# Design review: a minibinder for A8XHQ1

The target was the protein with UniProt accession A8XHQ1.

Target sequence: MVQIWQMEPYPCGDPRLPHHLFPPKKITPDELSKRTGTLYWKLDTLDQVALAKRLTTLKLEHNFKKEDIFTLDAETTANFDDKIEELFEESSVPFEQARMIIEGSAYYDVEDKNGQWVRIFCEYGDLILIPSNTCFRFTTTPKNFVKMRRFYKEEEGN

Starting binder: SKTYRIEIRIEFDSPLEALEKAELFLIKLAEIAREHGLTIRVEIRETEDGKIEIRFEIEGVSEEVAREIAELIREYFPDAEVEIRKD

This is the structural model for those sequences.
């Protein structure tokens, strides 16, 4: 079951720590969707044919035309500390995008319409879809390792 | 160490065919990427004659791994155009 929680309002220190409230306030995928528009699925990675069909449908439904496989690993990634810092900068883009975790783990933070942040603990087989114009940020867990497939639409206006 | 770039281009008659067949290959390629630290980018576009082209770019591989990937793509897509060049 995916873990999603309300973030503390002014997280200090290492972003890779959980930064939940005390006591933690867990959030359901339905609440995540209502507050942020962000969608979540758990994919069955053991059935590769079913996985391929599910991802094909996702790409057709959302017109995803570009993708990459992205790895962040403290042991092998050049300039890891700089990259992790850059990726945690708040970002927003005018198109929807999706992320599927294929190895390791990461946090995706999304801001709701009231300026509150929710944190999604993404692990193997988790897929999220972040809507256009949603503020988000990314970090690893303290394990400092994630590999994921990132899905994008064509560039707008061209 | 020496690293190589692989560029693969494949044409299909429809978006559904393209995505279904390419996705099975992508799942296998992602398994290889887990073992070897590859950078992979994929782009899908419509050609001028109405076909669907999928382009794979794979970077950061040794020569041996690059040839293994090229052999794998020919197994999945015998008519693929494959180029391998040194970075």
């Amino acid at each position: 079951m995916v873990q999603i929680w309300q973030m503390e309002p002014y997280p200090c220190g290492d972003p890779r720590l959980p930064h939940h409230l005390f006591p933690p306030k867990k959030i359901t995928p339905d609440e995540l969707s209502k507050r942020t528009g962000t969608l979540y699925w758990k994919l069955d990675t053991l059935d590769q044919v079913a996985l391929a069909k599910r991802l094909t449908t996702l790409k057709l439904e959302h017109n995803f035309k570009k993708e990459d496989i992205f790895t962040l690993d403290a042991e092998t990634t050049a300039n890891f500390d700089d990259k992790i810092e850059e990726l945690f900068e708040e970002s927003s883009v005018p198109f929807e995008q999706a992320r599927m975790i294929i190895e390791g783990s990461a946090y995706y933070d999304v801001e709701d319409k009231n300026g509150q942040w929710v944190r999604i603990f993404c692990e193997y087989g988790d897929l999220i879809l972040i809507p256009s114009n949603t503020c988000f940020r990314f970090t690893t867990t303290p394990k400092n390792f994630v590999k994921m497939r990132r899905f994008y639409k064509e560039e707008e206006g061209n | 160490s020496k690293t190589y770039r692989i560029e693969i281009r494949i044409e299909f008659d429809s978006p559904l065919e393209a995505l279904e067949k390419a996705e099975l290959f992508l799942i296998k390629l992602a398994e290889i990427a887990r073992e070897h630290g590859l950078t992979i980018r994929v782009e899908i576009r419509e050609t001028e004659d109405g076909k669907i082209e999928i382009r794979f770019e794979i970077e950061g591989v040794s020569e041996e791994v690059a040839r293994e990937i090229a052999e794998l793509i020919r197994e999945y897509f015998p008519d693929a155009e494959v180029e391998i060049r040194k970075d």

All structures and outcomes described here were computed, and none was measured in an experiment.

## The scaffold behind the interface

In round 1, the binder mutations Leu72Phe/Asp87Glu were predicted to weaken binding. Neither position 72, in helix 2, nor the terminal position 87 had a steady target contact before or after, so contacts did not explain the drop. The starting design remained the template, the best design so far.

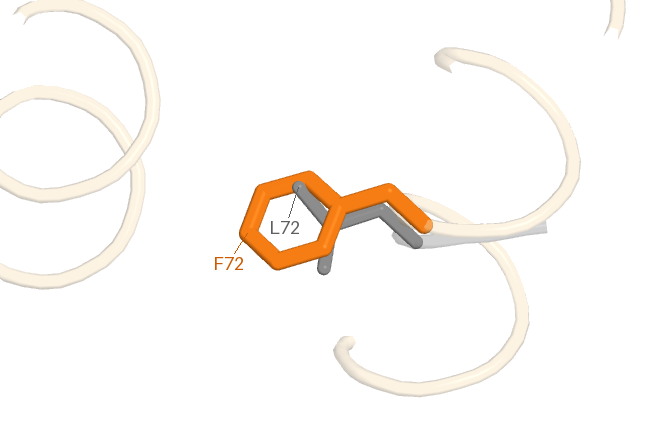
Leu72Phe, with the old side chain gray and the new one orange; target residues, blue in close-ups, are too distant to appear here. Dashes in these pictures mark polar contacts in a single prediction; the text counts only contacts that most of the models share.

Round 2, Lys21Ala/Ala22Leu/Asp87Glu, made the design far less likely to bind, by the model. None of the original residues steadily touched the target, and the mutant could not be placed reliably against it. A bulkier residue 22 may have disturbed the packing of helix 1, but that change was not isolated.

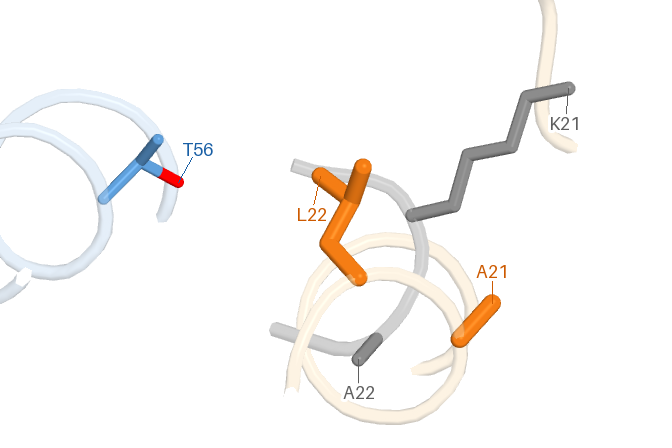
Lys21Ala/Ala22Leu, shown with target Thr56.

Lys86Val, in round 3, was predicted to strengthen binding and entered the template. Neither side chain engaged the target, although binder Arg34 now lay against target Ile102 and hydrogen-bonded to its backbone. Valine favors β structure and may have steadied strand 4, where it sat.

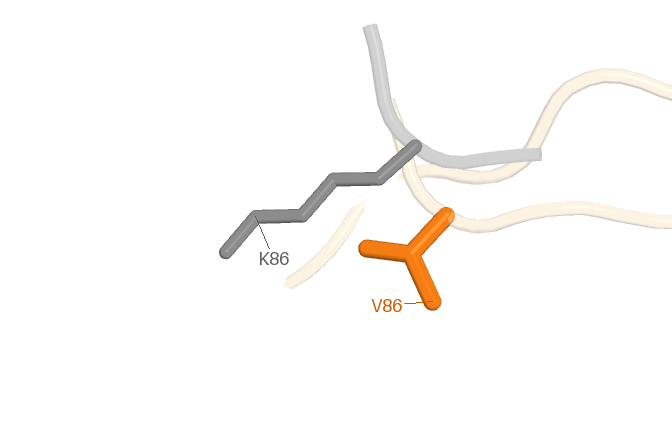
Lys86Val, with no target residue close enough to draw.

Round 4 tried Arg9Val/Val86Lys/Asp87Glu, and predicted binding hardly moved. Position 9, in strand 1, stayed clear of the target like the other two, while binder Ala33 lost contact with target Ile69. The other mutations may have offset the loss of Val86. The template was kept.

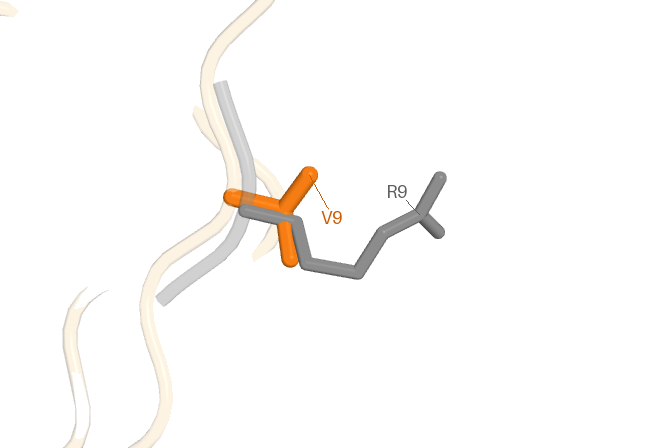
Arg9Val, with no target residue in range.

## The strand pairing, its adjoining loop and helix 1

With Leu38Tyr/Val86Lys/Asp87Glu, round 5 was expected to bind about as well as the template, which stayed. Tyrosine at loop position 38 found no lasting target partner, just as leucine had not. Binder Leu26 gained contact with target Glu67 and Arg149, perhaps balancing the withdrawal of Ala33 from target Ile69 and Arg34 from target Ile102.

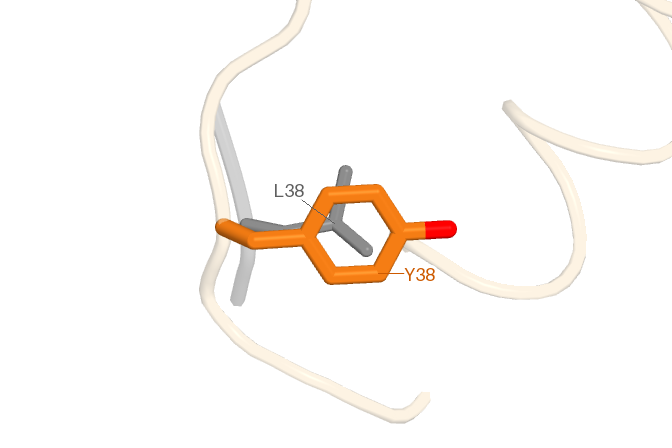
Leu38Tyr, with no target residue near enough to show.

Round 6, Glu43Val/Val86Lys/Asp87Glu, left predicted binding about level and was not kept. In strand 2, valine rested against target Lys66 as glutamate had, suggesting that this contact did not require a negative charge. Binder Ala33 lost its contacts with target Ile69 and Lys147, and Arg34 its hydrogen bond to target Ile102.

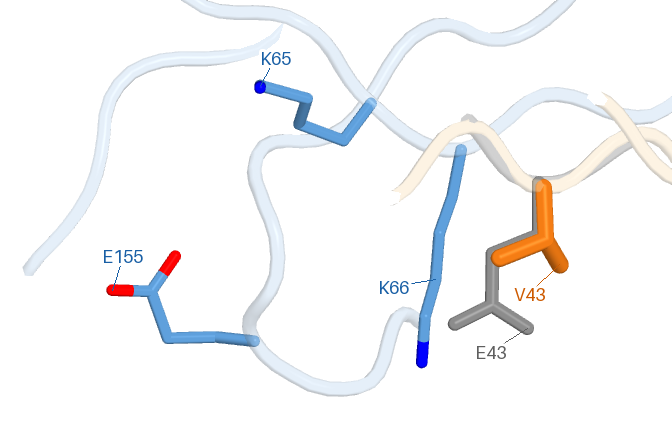
Glu43Val beside target Lys65, Lys66 and Glu155.

Leu24Asn, in round 7, made no appreciable difference to modelled binding, and the template stood. In helix 1, leucine had leaned on target Gln48 and Ala52, whereas asparagine only grazed Ala52. The hydrogen bond from binder Lys28 to target Gln48 also disappeared. These contacts seemed dispensable, though a new one between binder Leu19 and target Lys59 may have compensated.

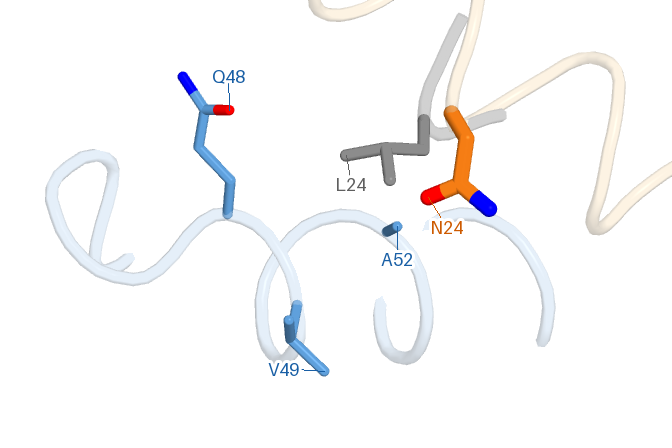
Leu24Asn facing target Gln48, Val49 and Ala52.

Round 8 introduced Leu38Val/Asp87Glu, which was expected to give a stronger binder and became the template. Neither position held a target contact before or after. However, binder Arg34 gained a salt bridge to target Glu103, Leu26 met target Arg149 and His36 met target Thr76, while Leu24 and Ala33 shed contacts. The smaller, β-branched valine may have repositioned the loop, although its effect was not separated from that of Glu87.

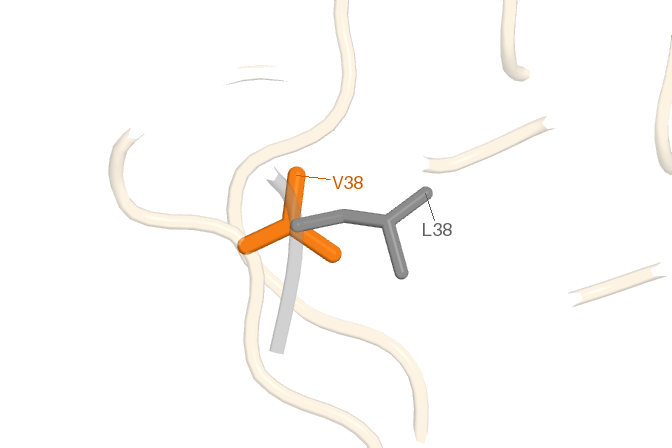
Leu38Val, with no target residue within drawing distance.

Ala30Val/Ile73Leu, in round 9, was about as likely to bind as the template, by the model, and was set aside. In helix 1, Ala30 had only brushed target Ile69 and Lys147; valine made a fuller hydrophobic contact with Ile69. Binder position 73 stayed off the interface. Binder His36 gained a hydrogen bond to target Asp73, but the Arg34 salt bridge was lost, possibly cancelling the gains.

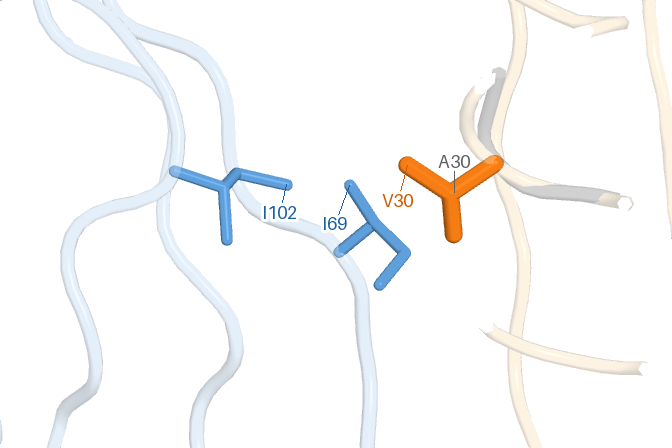
Ala30Val near target Ile69 and Ile102.

## Loop position 38 and the interface margins

Round 10, Glu7Val/Val38Leu/Val86Lys, was predicted to weaken binding greatly. None of these positions, including 7 in strand 1, steadily touched the target in either form. Binder His36 left target Thr76, but other contacts formed, so the interface did little to explain so large a fall.

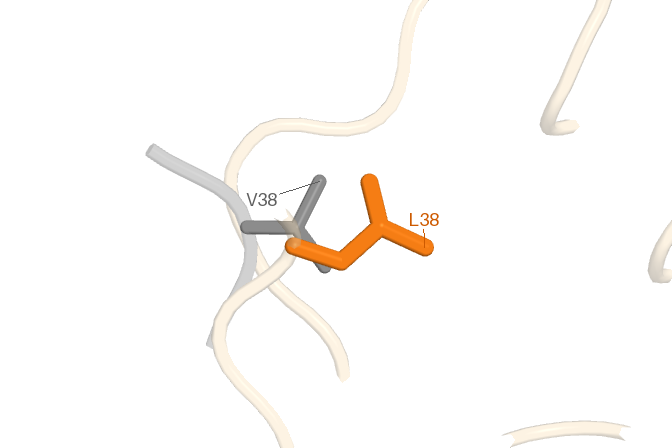
Val38Leu, with no target residue close enough to appear.

Lys21Ala/Val38Leu/Val86Lys followed in round 11 and was expected to be a far weaker binder. Positions 21 and 86 remained out of contact, and the restored Leu38 merely skimmed target Ile69 and Thr71. Along helix 1, Leu19 and Leu24 gained contacts, but Glu20 lost target Lys53 and Thr56, and Leu26 lost target Arg149, suggesting a shift in how the helix sat.

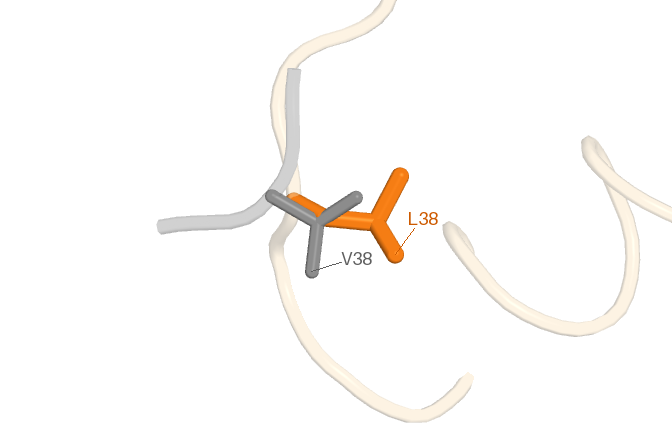
Val38Leu in round 11, with no target residue drawn.

In round 12, Glu31Met/Val38Leu/Val86Lys made binding much less likely, by the model. Glu31, in helix 1, had hydrogen-bonded to target Gln48; methionine, a poor hydrogen-bond partner, hardly reached it. Positions 38 and 86 made no steady contact, and binder Leu26 and His36 lost their target partners. With the reversions present, the fall could not be assigned to methionine alone.

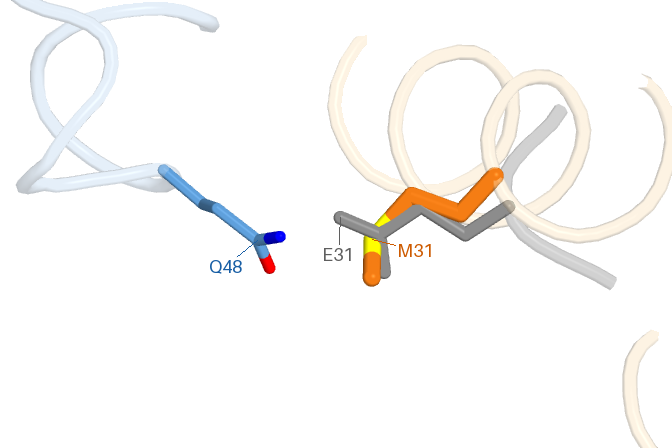
Glu31Met beside target Gln48.

Round 13 combined Ser14Asp/Val38Leu/Val86Lys, and predicted binding weakened. Loop position 14 lay off the interface before and after, as did the other two. Among several shifts in helix 1, Leu26 again parted from target Arg149. Rounds 10 to 13 all removed Val38 and Val86, making that shared change a plausible cause of their declines. None replaced the template.

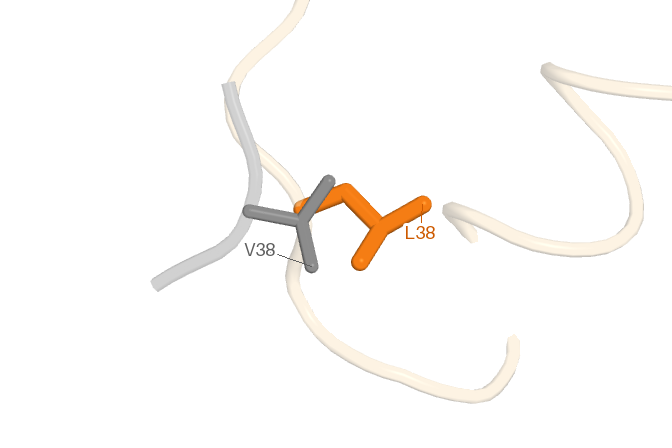
Val38Leu in round 13, with no target residue in range.

## The contacts around target Lys66 to Ile69

Ala30Val/Arg41Tyr, in round 14, was predicted to strengthen binding slightly and was carried forward. Val30 again settled against target Ile69. In strand 2, Arg41 had made only glancing contact with target Glu67 and Asp68, whereas tyrosine lay against target Lys66, whose long aliphatic stem can suit an aromatic ring. Binder Arg34 also came near the like-charged target Lys147. Round 9 hinted that Val30 was insufficient by itself, but neither mutation was tested alone.

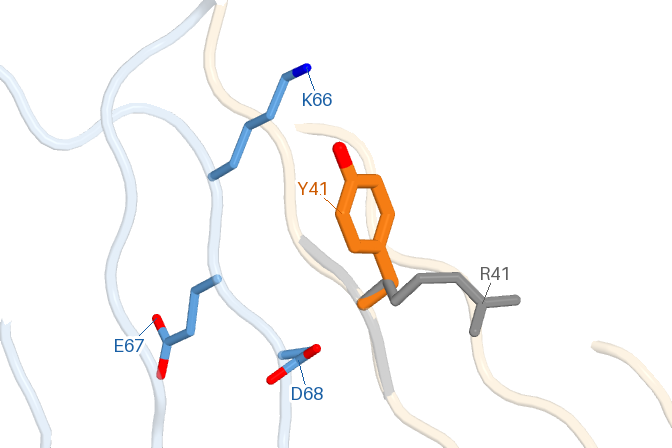
Arg41Tyr alongside target Lys66, Glu67 and Asp68.

Round 15, Leu26Met/Phe56Trp, left expected binding essentially unchanged and was not adopted. Leucine had touched only target Arg149, while the longer methionine also reached Glu67 and Ile69. Position 56, in strand 3, stayed out of contact. Binder Val30 moved from target Ile69 to Ile102 and Arg149. Arg34 gained a hydrogen bond to target Ile102 but lost its salt bridge, and Glu31 lost its bond to target Gln48. Extra packing apparently came at the expense of polar contacts.

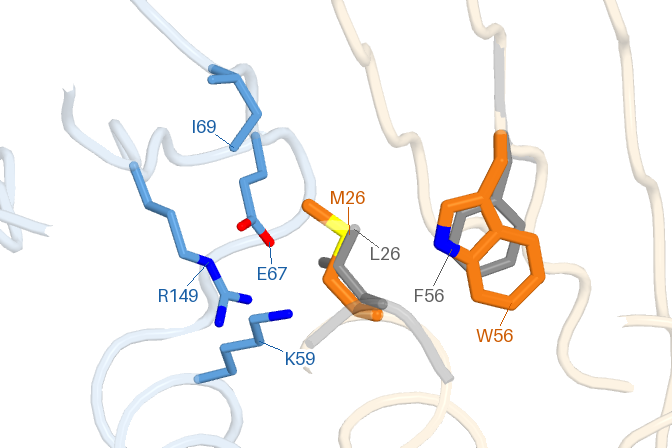
Leu26Met/Phe56Trp, shown with target Lys59, Glu67, Ile69 and Arg149.

## The interface as a whole

The best design came from round 14 and carried Ala30Val/Leu38Val/Arg41Tyr/Lys86Val/Asp87Glu. It was expected to be a far stronger binder than the starting design, and its interface was predicted with confidence.

Final binder: SKTYRIEIRIEFDSPLEALEKAELFLIKLVEIAREHGVTIYVEIRETEDGKIEIRFEIEGVSEEVAREIAELIREYFPDAEVEIRVE

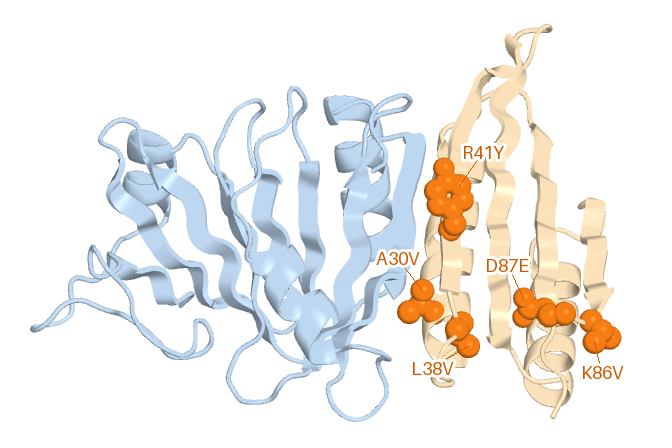
The final complex, with the target pale blue, the binder pale orange and side chains that differ from the start as orange spheres.

The predictions favored a binder that paired its backbone at Ile40, Val42 and Ile44 with target Ile69, Glu67 and Lys65. Beside this strand, hydrophobic Leu19 and Ile27 met the target helix spanning Gln48 to Leu60. Acidic Glu23 bridged to target Lys59 and Arg149, and basic Arg34 to target Glu103. These binder positions were never mutated, so their importance was inferred from contacts alone.

Among the mutated positions, the predictions favored valines at 38 and 86, although neither steadily touched the target, and slightly favored Val30 together with aromatic Tyr41. Positions 24 and 43 appeared tolerant. They argued against reverting both 38 and 86 and, less certainly, against combining alanine at 21 with a bulkier 22 or removing the hydrogen-bond acceptor at 31.